A single tryptophan sits in the site considered here, on a CARDB domain-containing protein from Deinococcus. The binder, a 67-residue miniprotein, lays its first strand beside this ring and pairs with two target strands. Every structure and outcome below is computed, with designs judged by scoring modelled interfaces rather than by experiment.

Target sequence: MKRITLRTDDDTADLPPYAGELAENGTLLQTGLLKNTGDVPLTSIRLRVSNTATLPASLTVTVGGVLLEEAEREVLTGPLAPGESLPLLLEWTAGAELISGEDSGAIVGTVS

Starting binder: GKKYRFYIALYFLKDDKEINLVYDEDGNPYIFYLDEDLNVVRERISKEEAEELKKRPNVEVFKIASQ

Predicted structure:
């Protein structure tokens, strides 16, 4: 089975979907792990970030040192064995003209 | 000051689970899924609908921890 899961930094739990609040020009940082929770090595993990709202804030994501974009990017430089992980960093950034509201985003991708 | 809330939908294998069922800090249920263009959709649902969805094999359930 090929599977990846987001985990807490201490790898004790799945990283839940995040909800947070930002002030104007604020930034919120979150760290975690992207773990191979399957039972076979992965030779490719291609990821992108999808923002679903038009509000003046953004999600940026770095996996294994690779900054994700709207187009897919490969994040592996070599096979990722079962139980191995890459560092995950999420950063929510609000602009100077923040309008009160709600937004959402996603990390989307495929493994092989 | 002005406030802006984010909700993150976390999808890694689009074929593994079709729906993420998420309860916020106040226990309000939402669903997250991917549309035909692989964009995330977030929808508020009733608590009754959430209880029925939990029974399906293609639903992953999360709860946002109280801060």
């Amino acid at each position: 089975m090929k599977r990846i899961t987001l985990r807490t930094d201490d790898d004790t739990a799945d990283l839940p979907p995040y909800a947070g609040e930002l002030a104007e020009n604020g930034t919120l940082l979150q760290t975690g792990l992207l773990k191979n929770t399957g039972d076979v090595p992965l030779t490719s993990i291609r990821l992108r970030v999808s923002n679903t709202a038009t509000l003046p804030a953004s999600l940026t994501v770095t996996v294994g040192g690779v900054l994700l974009e709207e187009a897919e990017r490969e994040v592996l430089t070599g096979p990722l064995a079962p139980g191995e992980s890459l560092p995950l960093l999420l950063e929510w950034t609000a602009g100077a003209e923040l309008i009160s509201g709600e937004d959402s985003g996603a990390i989307v991708g495929t493994v092989s | 000051g002005k406030k802006y809330r984010f909700y993150i939908a976390l999808y890694f294998l689009k074929d593994d689970k079709e729906i993420n069922l998420v309860y916020d800090e106040d226990g309000n249920p939402y669903i997250f899924y991917l549309d035909e263009d692989l964009n995330v959709v977030r929808e508020r649902i009733s608590k009754e609908e959430a209880e029925e969805l939990k029974k399906r094999p293609n639903v992953e359930v999360f709860k946002i921890a109280s801060q």

## Design 1: Positions 4, 13, 38 and 40

Changing Tyr4 to Arg, Leu13 to Asp, Leu38 to Asp and Val40 to Leu gives a design that ranks better than the start and becomes the current lead. In the first strand, Tyr4 hydrogen-bonded to target Asp103. Arg4 forms a salt bridge there and also bonds to the backbone of target Ile99, Ser100 and Glu102, a good use of its several donors. Asp38 adds a salt bridge to target Arg48. Asp13 trades packing on target Arg3 for a backbone bond to Gly109, and Leu40 moves from target Ala106 to Ser104 and Gly105. Charge pairing probably helps, though no edit is isolated.

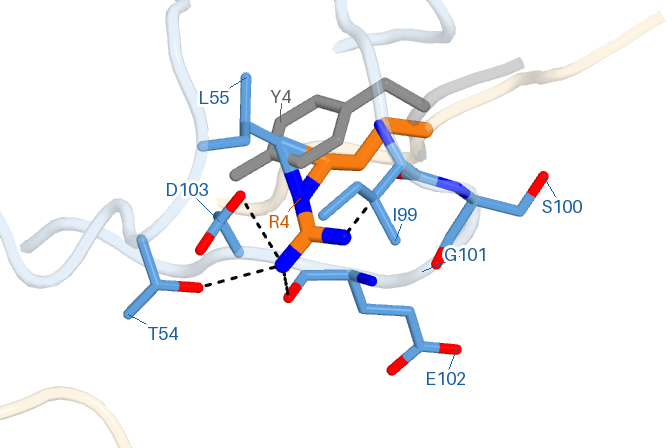
Tyr4 to Arg near target Ile99, Ser100, Glu102 and Asp103, with the old side chain gray, the new one orange and the target blue. Throughout, dashed lines are the polar contacts of just the one model drawn; the text follows the consensus of the predictions, so the two can differ.

## Design 2: Positions 10, 37, 40 and 62

With Leu10 to Tyr, Asp37 to Val, Leu40 to Met and Phe62 to His, the predicted effect is negative. Tyr10, in a loop, leaves target Ile4 and Thr5 for Leu15 to Pro17. Phe62 covered target Asp14 through Pro17, whereas His62 reaches only Pro17, a possible cost. Met40 adds contacts, and position 37 remains peripheral.

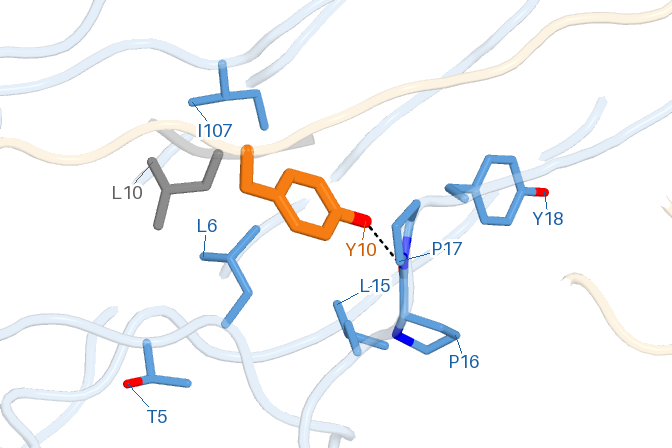
Leu10 to Tyr beside target Leu6, Pro16, Pro17 and Ile107.

## Design 3: Position 34

The single edit Leu34 to Arg ranks far worse than the current lead. Leu34, in the fourth strand, rested against target Val108, and with arginine no reliable complex emerges. A positive charge may be unwelcome beside that hydrophobic side chain and the nearby target Arg48.

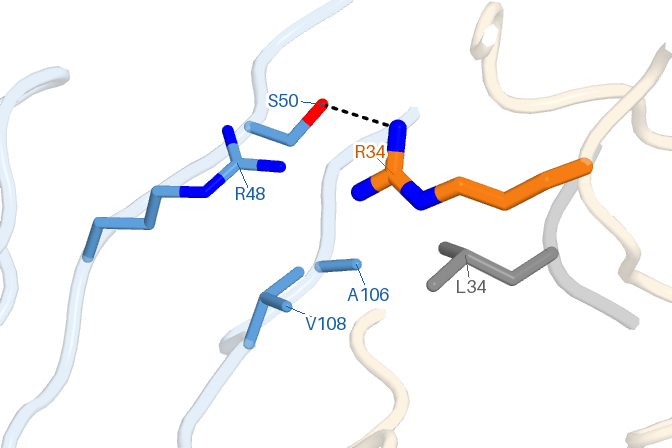
Leu34 to Arg near target Arg48 and Val108.

## Design 4: Positions 2, 20, 34 and 62

Lys2 to Met, Asn20 to Met, Leu34 to Phe and Phe62 to Ile are together inferior by the score. Met2 settles against target Glu24 and Leu98 to Ser100, and Phe34 adds target Ser50 to its Val108 contact. However, Met20 loses target Pro17, Ile62 keeps only that proline, and the binder shifts. Thinner coverage of the proline loop may outweigh the gains.

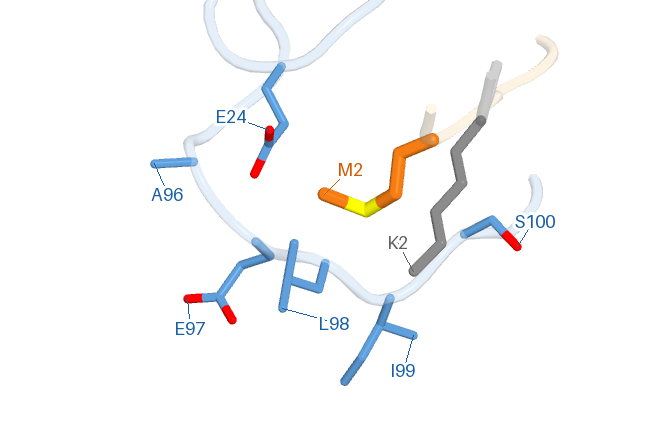
Lys2 to Met beside target Glu24, Leu98, Ile99 and Ser100.

## Design 5: Positions 6 and 10

After Phe6 to Val and Leu10 to Gly, the binder is predicted to bind better and becomes the current lead. Val6 gives up target Ala57 and Asp103 but still meets Leu22 and Trp92, and its branched shape suits a strand. Gly10 sheds most of the leucine's packing, while binder Phe12 gains target Leu6, Leu47 and Ile107. Smaller side chains may let neighbors seat more comfortably.

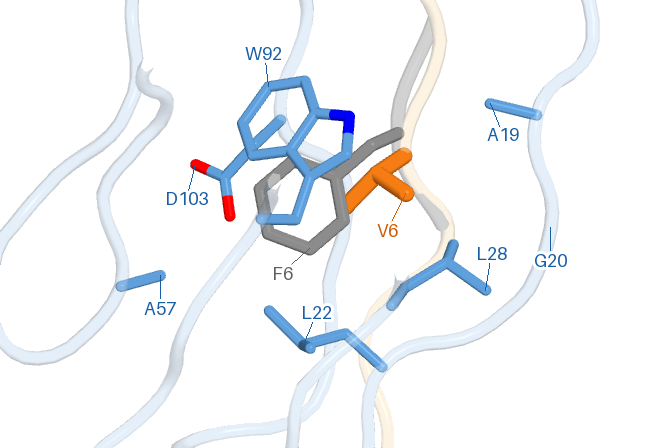
Phe6 to Val among target Ala19, Leu22, Ala57 and Trp92.

## Design 6: Positions 5, 34, 38 and 62

The combination of Arg5 to Tyr, Leu34 to Met, Asp38 to Lys and Phe62 to Arg ranks far worse. The edits remove the side chains that formed two salt bridges, Arg5 with target Glu21 and Asp38 with target Arg48. Those are plausible causes, but the modelled complex is too uncertain to show new contacts.

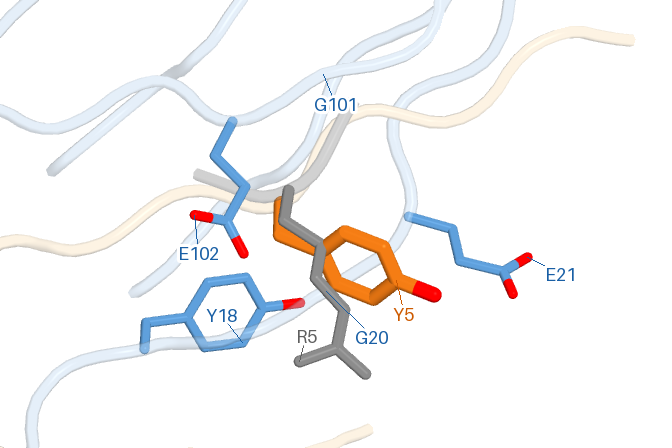
Arg5 to Tyr near target Glu21, Gly101 and Glu102.

## Design 7: Positions 6, 8, 10 and 32

For Val6 to Phe, Ile8 to Leu, Gly10 to Gln and Phe32 to Tyr, the predicted effect is negative. Phe6 spreads across more target residues, including Tyr18 and Leu28, and Gln10 packs against target Leu6 and Ile107. Leu8 trades target Leu90 for Tyr18, and Tyr32 moves from target Pro17 to Ser104. Binder Phe12 loses target Leu47, consistent with added bulk displacing a neighbor.

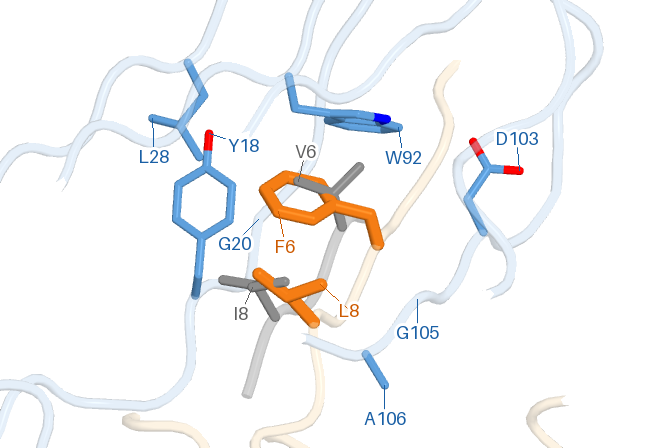
Val6 to Phe and Ile8 to Leu near target Tyr18, Leu28 and Trp92.

## Design 8: Positions 13, 14, 38 and 42

A design carrying Asp13 to Ile, Lys14 to Arg, Asp38 to Lys and Arg42 to Ala is predicted to bind far worse. Lys38 and Ala42 forfeit salt bridges to target Arg48 and Glu102, respectively, and Arg14 lies near the like-charged target Arg3. Ile13 gains target Ile4 and Ile107 as the binder moves, but that packing apparently cannot offset the poorer charge match.

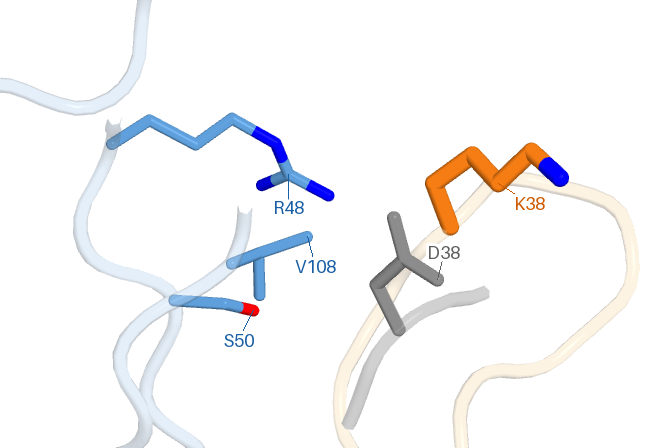
Asp38 to Lys beside target Arg48, Ser50 and Val108.

## Design 9: Positions 8, 9, 12 and 38

Ile8 to Gly, Ala9 to Pro, Phe12 to Glu and Asp38 to Gly leave the design ranking worse. Proline has no amide hydrogen, and although Pro9 gains packing, Ala9's backbone bonds to target Gly105 and Ile107 disappear. Gly8 loses its packing on target Leu90, and Gly38 loses target Arg48. Glu12 exchanges a hydrophobic patch for backbone bonds. Any of these losses could contribute.

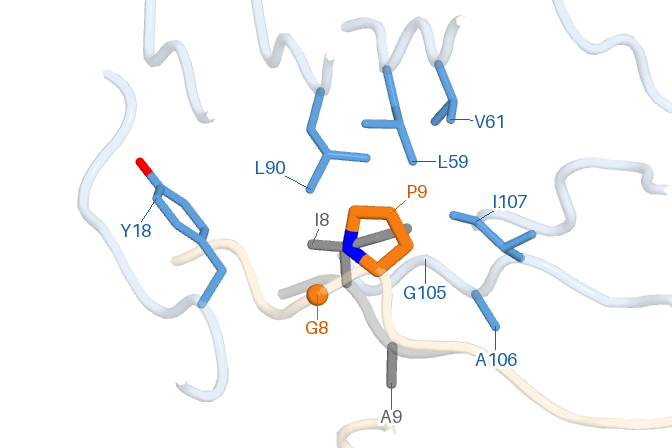
Ala9 to Pro and Ile8 to Gly near target Tyr18, Leu90 and Ile107.

## Design 10: Position 62

On its own, Phe62 to His is inferior by the score. This sixth-strand residue keeps target Pro16 and Pro17 but releases Asp14 and Leu15. The smaller, more polar ring probably covers this loop less well.

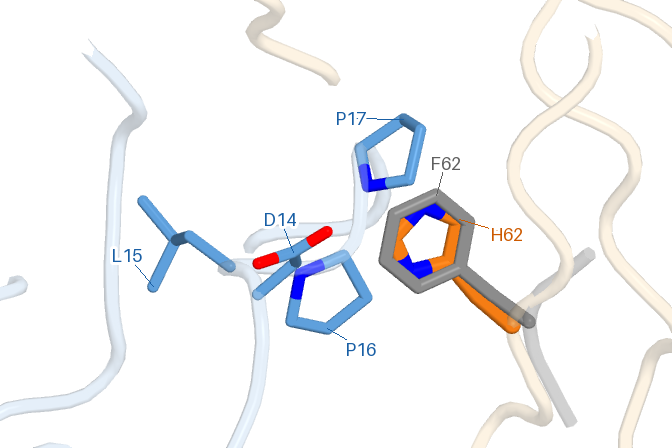
Phe62 to His against target Asp14, Leu15, Pro16 and Pro17.

## Design 11: Position 8

The edit Ile8 to Gln ranks far better and is carried forward as the current lead. Ile8 packed against target Leu90 and Gly105 to Ile107. Gln8 keeps Leu90, adds Tyr18 and hydrogen-bonds to target Gln30, while its backbone partner switches from Pro17 to Tyr18. Binder Gly10 also gains a backbone bond to target Ile107. Glutamine seems to suit this mixed environment, packing with its stem and offering a polar tip.

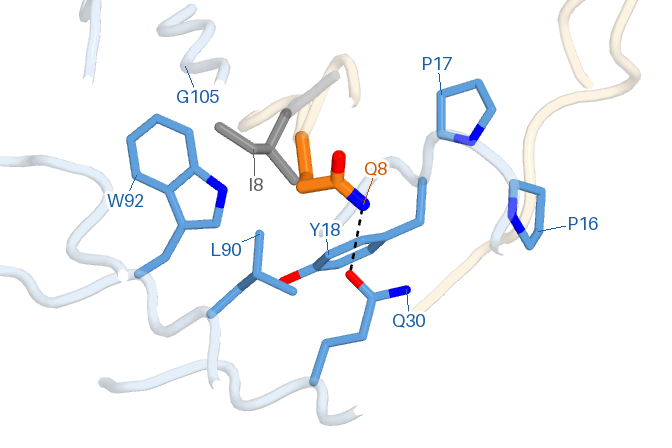
Ile8 to Gln among target Tyr18, Gln30, Leu90 and Trp92.

## Design 12: Positions 4 and 8

Pairing Arg4 to Leu with Gln8 to Met has a strongly negative predicted effect. Leu4 still packs against the target but loses the Asp103 salt bridge and three bonds to the loop backbone. Met8 loses target Gln30 and pairs with Pro17, as isoleucine did. Hydrophobic bulk appears a poor substitute for these polar groups, though the two costs cannot be separated.

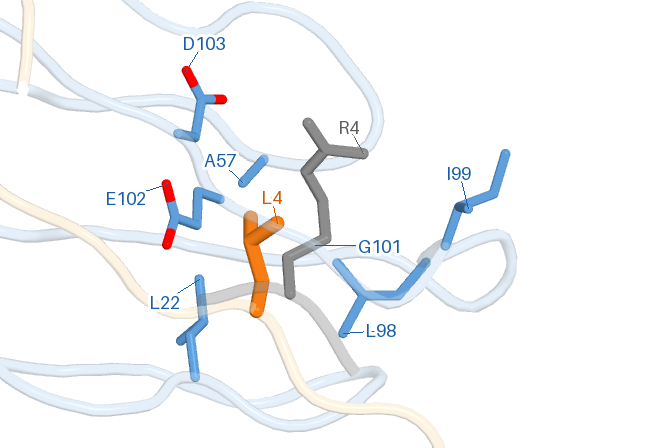
Arg4 to Leu near target Leu98, Gly101, Glu102 and Asp103.

## Design 13: Positions 20, 62, 64 and 66

With Asn20 to Leu, Phe62 to Arg, Ile64 to Leu and Ser66 to Ile, the design is superior by the score and becomes the current lead. Leu20 packs against target Pro17, where Asn20 had no lasting contact. Arg62 retains that proline, by now Phe62's only partner. Leu64 keeps target Pro17 and Tyr18 but drops Ala19, and position 66 still only grazes Ala19. The extra cover on the proline is a plausible but unproven explanation.

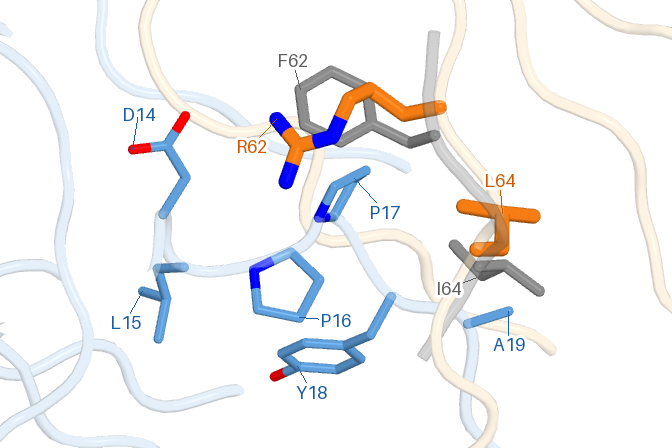
Ile64 to Leu and Phe62 to Arg beside target Pro16, Pro17 and Tyr18.

## Design 14: Positions 5 and 40

Arg5 to Glu, together with Leu40 to Met, ranks far worse. Glu5 loses the salt bridge to target Glu21 and a backbone bond to Gly101, and puts negative charge beside Glu102. Met40 leaves target Ser104 to Ala106 for Val108. Charge reversal between two glutamates is the likelier cause.

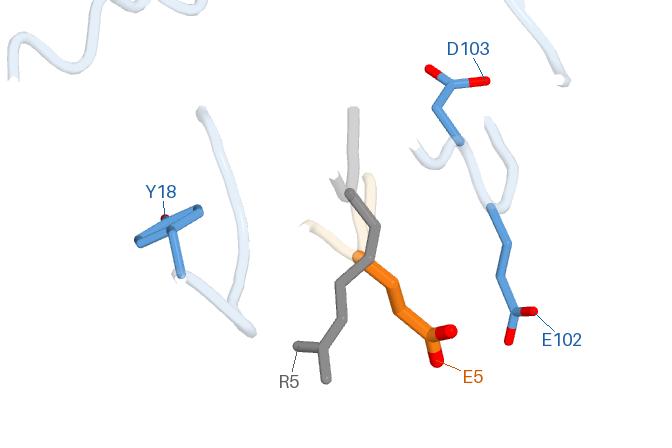
Arg5 to Glu near target Glu102 and Asp103, with the old binder laid onto the new pose.

## Design 15: Position 62

Arg62 to His leaves the ranking about the same. Both side chains rest on target Pro17, suggesting that arginine's charge matters little here. Binder Gln8 loses its bond to target Gln30 without evident penalty, so that bond alone may not explain glutamine's advantage.

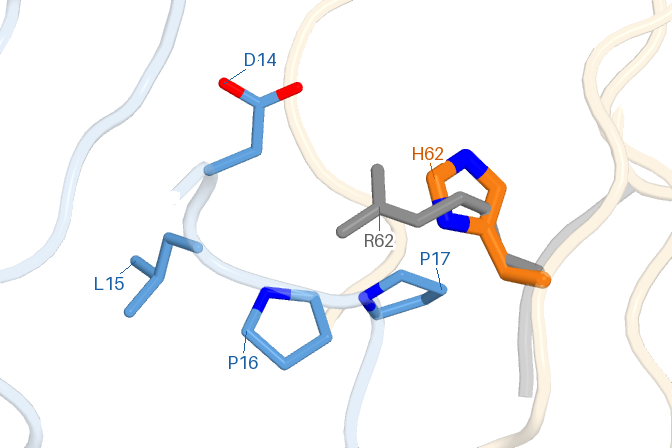
Arg62 to His beside target Pro16 and Pro17.

## Design 16: Positions 7 and 65

With Tyr7 to Phe and Ala65 to Gly, the binder is predicted to bind worse. Phe7 preserves the strand pairing, but Tyr7's hydrogen bond to the backbone of target Trp92 is gone. Gly65 keeps its backbone bonds while losing packing on target Pro16 and Tyr18. Binder Lys3 also takes over the Glu21 salt bridge from Arg5. Either small deletion, a hydroxyl or a methyl, could be responsible.

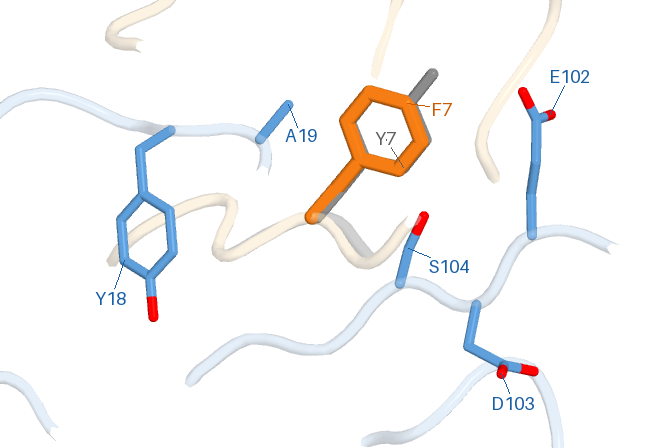
Tyr7 to Phe near target Ala19, Glu102 and Ser104.

## What the predictions favor

Design 13 is the best overall. It accumulates the edits of designs 1, 5, 11 and 13, ranks far better than the start and has a confidently predicted interface.

Final binder: GKKRRVYQAGYFDKDDKEILLVYDEDGNPYIFYLDEDDNLVRERISKEEAEELKKRPNVEVRKLAIQ

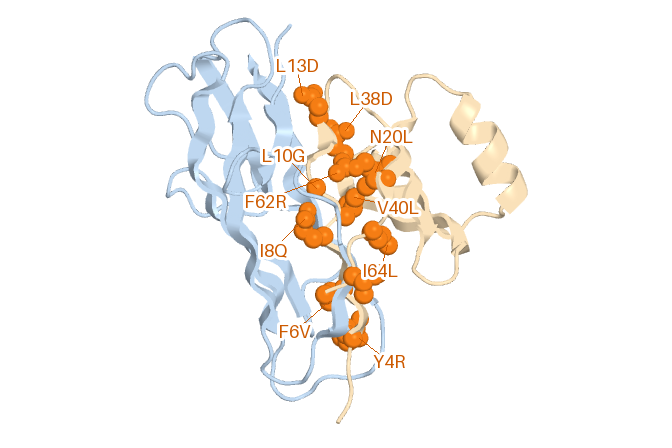
The final complex, with the target pale blue, the binder pale orange and side chains that differ from the start as orange spheres.

The predictions favor a binder whose residues 4 to 12 pair through their backbone with target Tyr18 to Leu22 and Gly101 to Gly109. Along this stretch, they favor arginines at 4 and 5 facing the target's acidic residues, a compact valine at 6 against Trp92, tyrosine at 7, and glycine at 10. Glutamine at 8 has the clearest support as an individual gain.

Around that core, the favored designs keep leucine at 34 against target Val108, aspartate at 38 near target Arg48, and arginine at 42 opposite target Glu102. Positions 20, 62, 64 and 65 cover target Pro16 to Tyr18, with leucines at 20 and 64, alanine at 65, and either arginine or histidine at 62.

The predictions disfavor arginine at 34. From grouped edits, and so less certainly, they also disfavor acid at 5, lysine at 38, proline at 9, renewed bulk at 6 and 10, and hydrophobic replacements for the polar side chains at 4 and 8.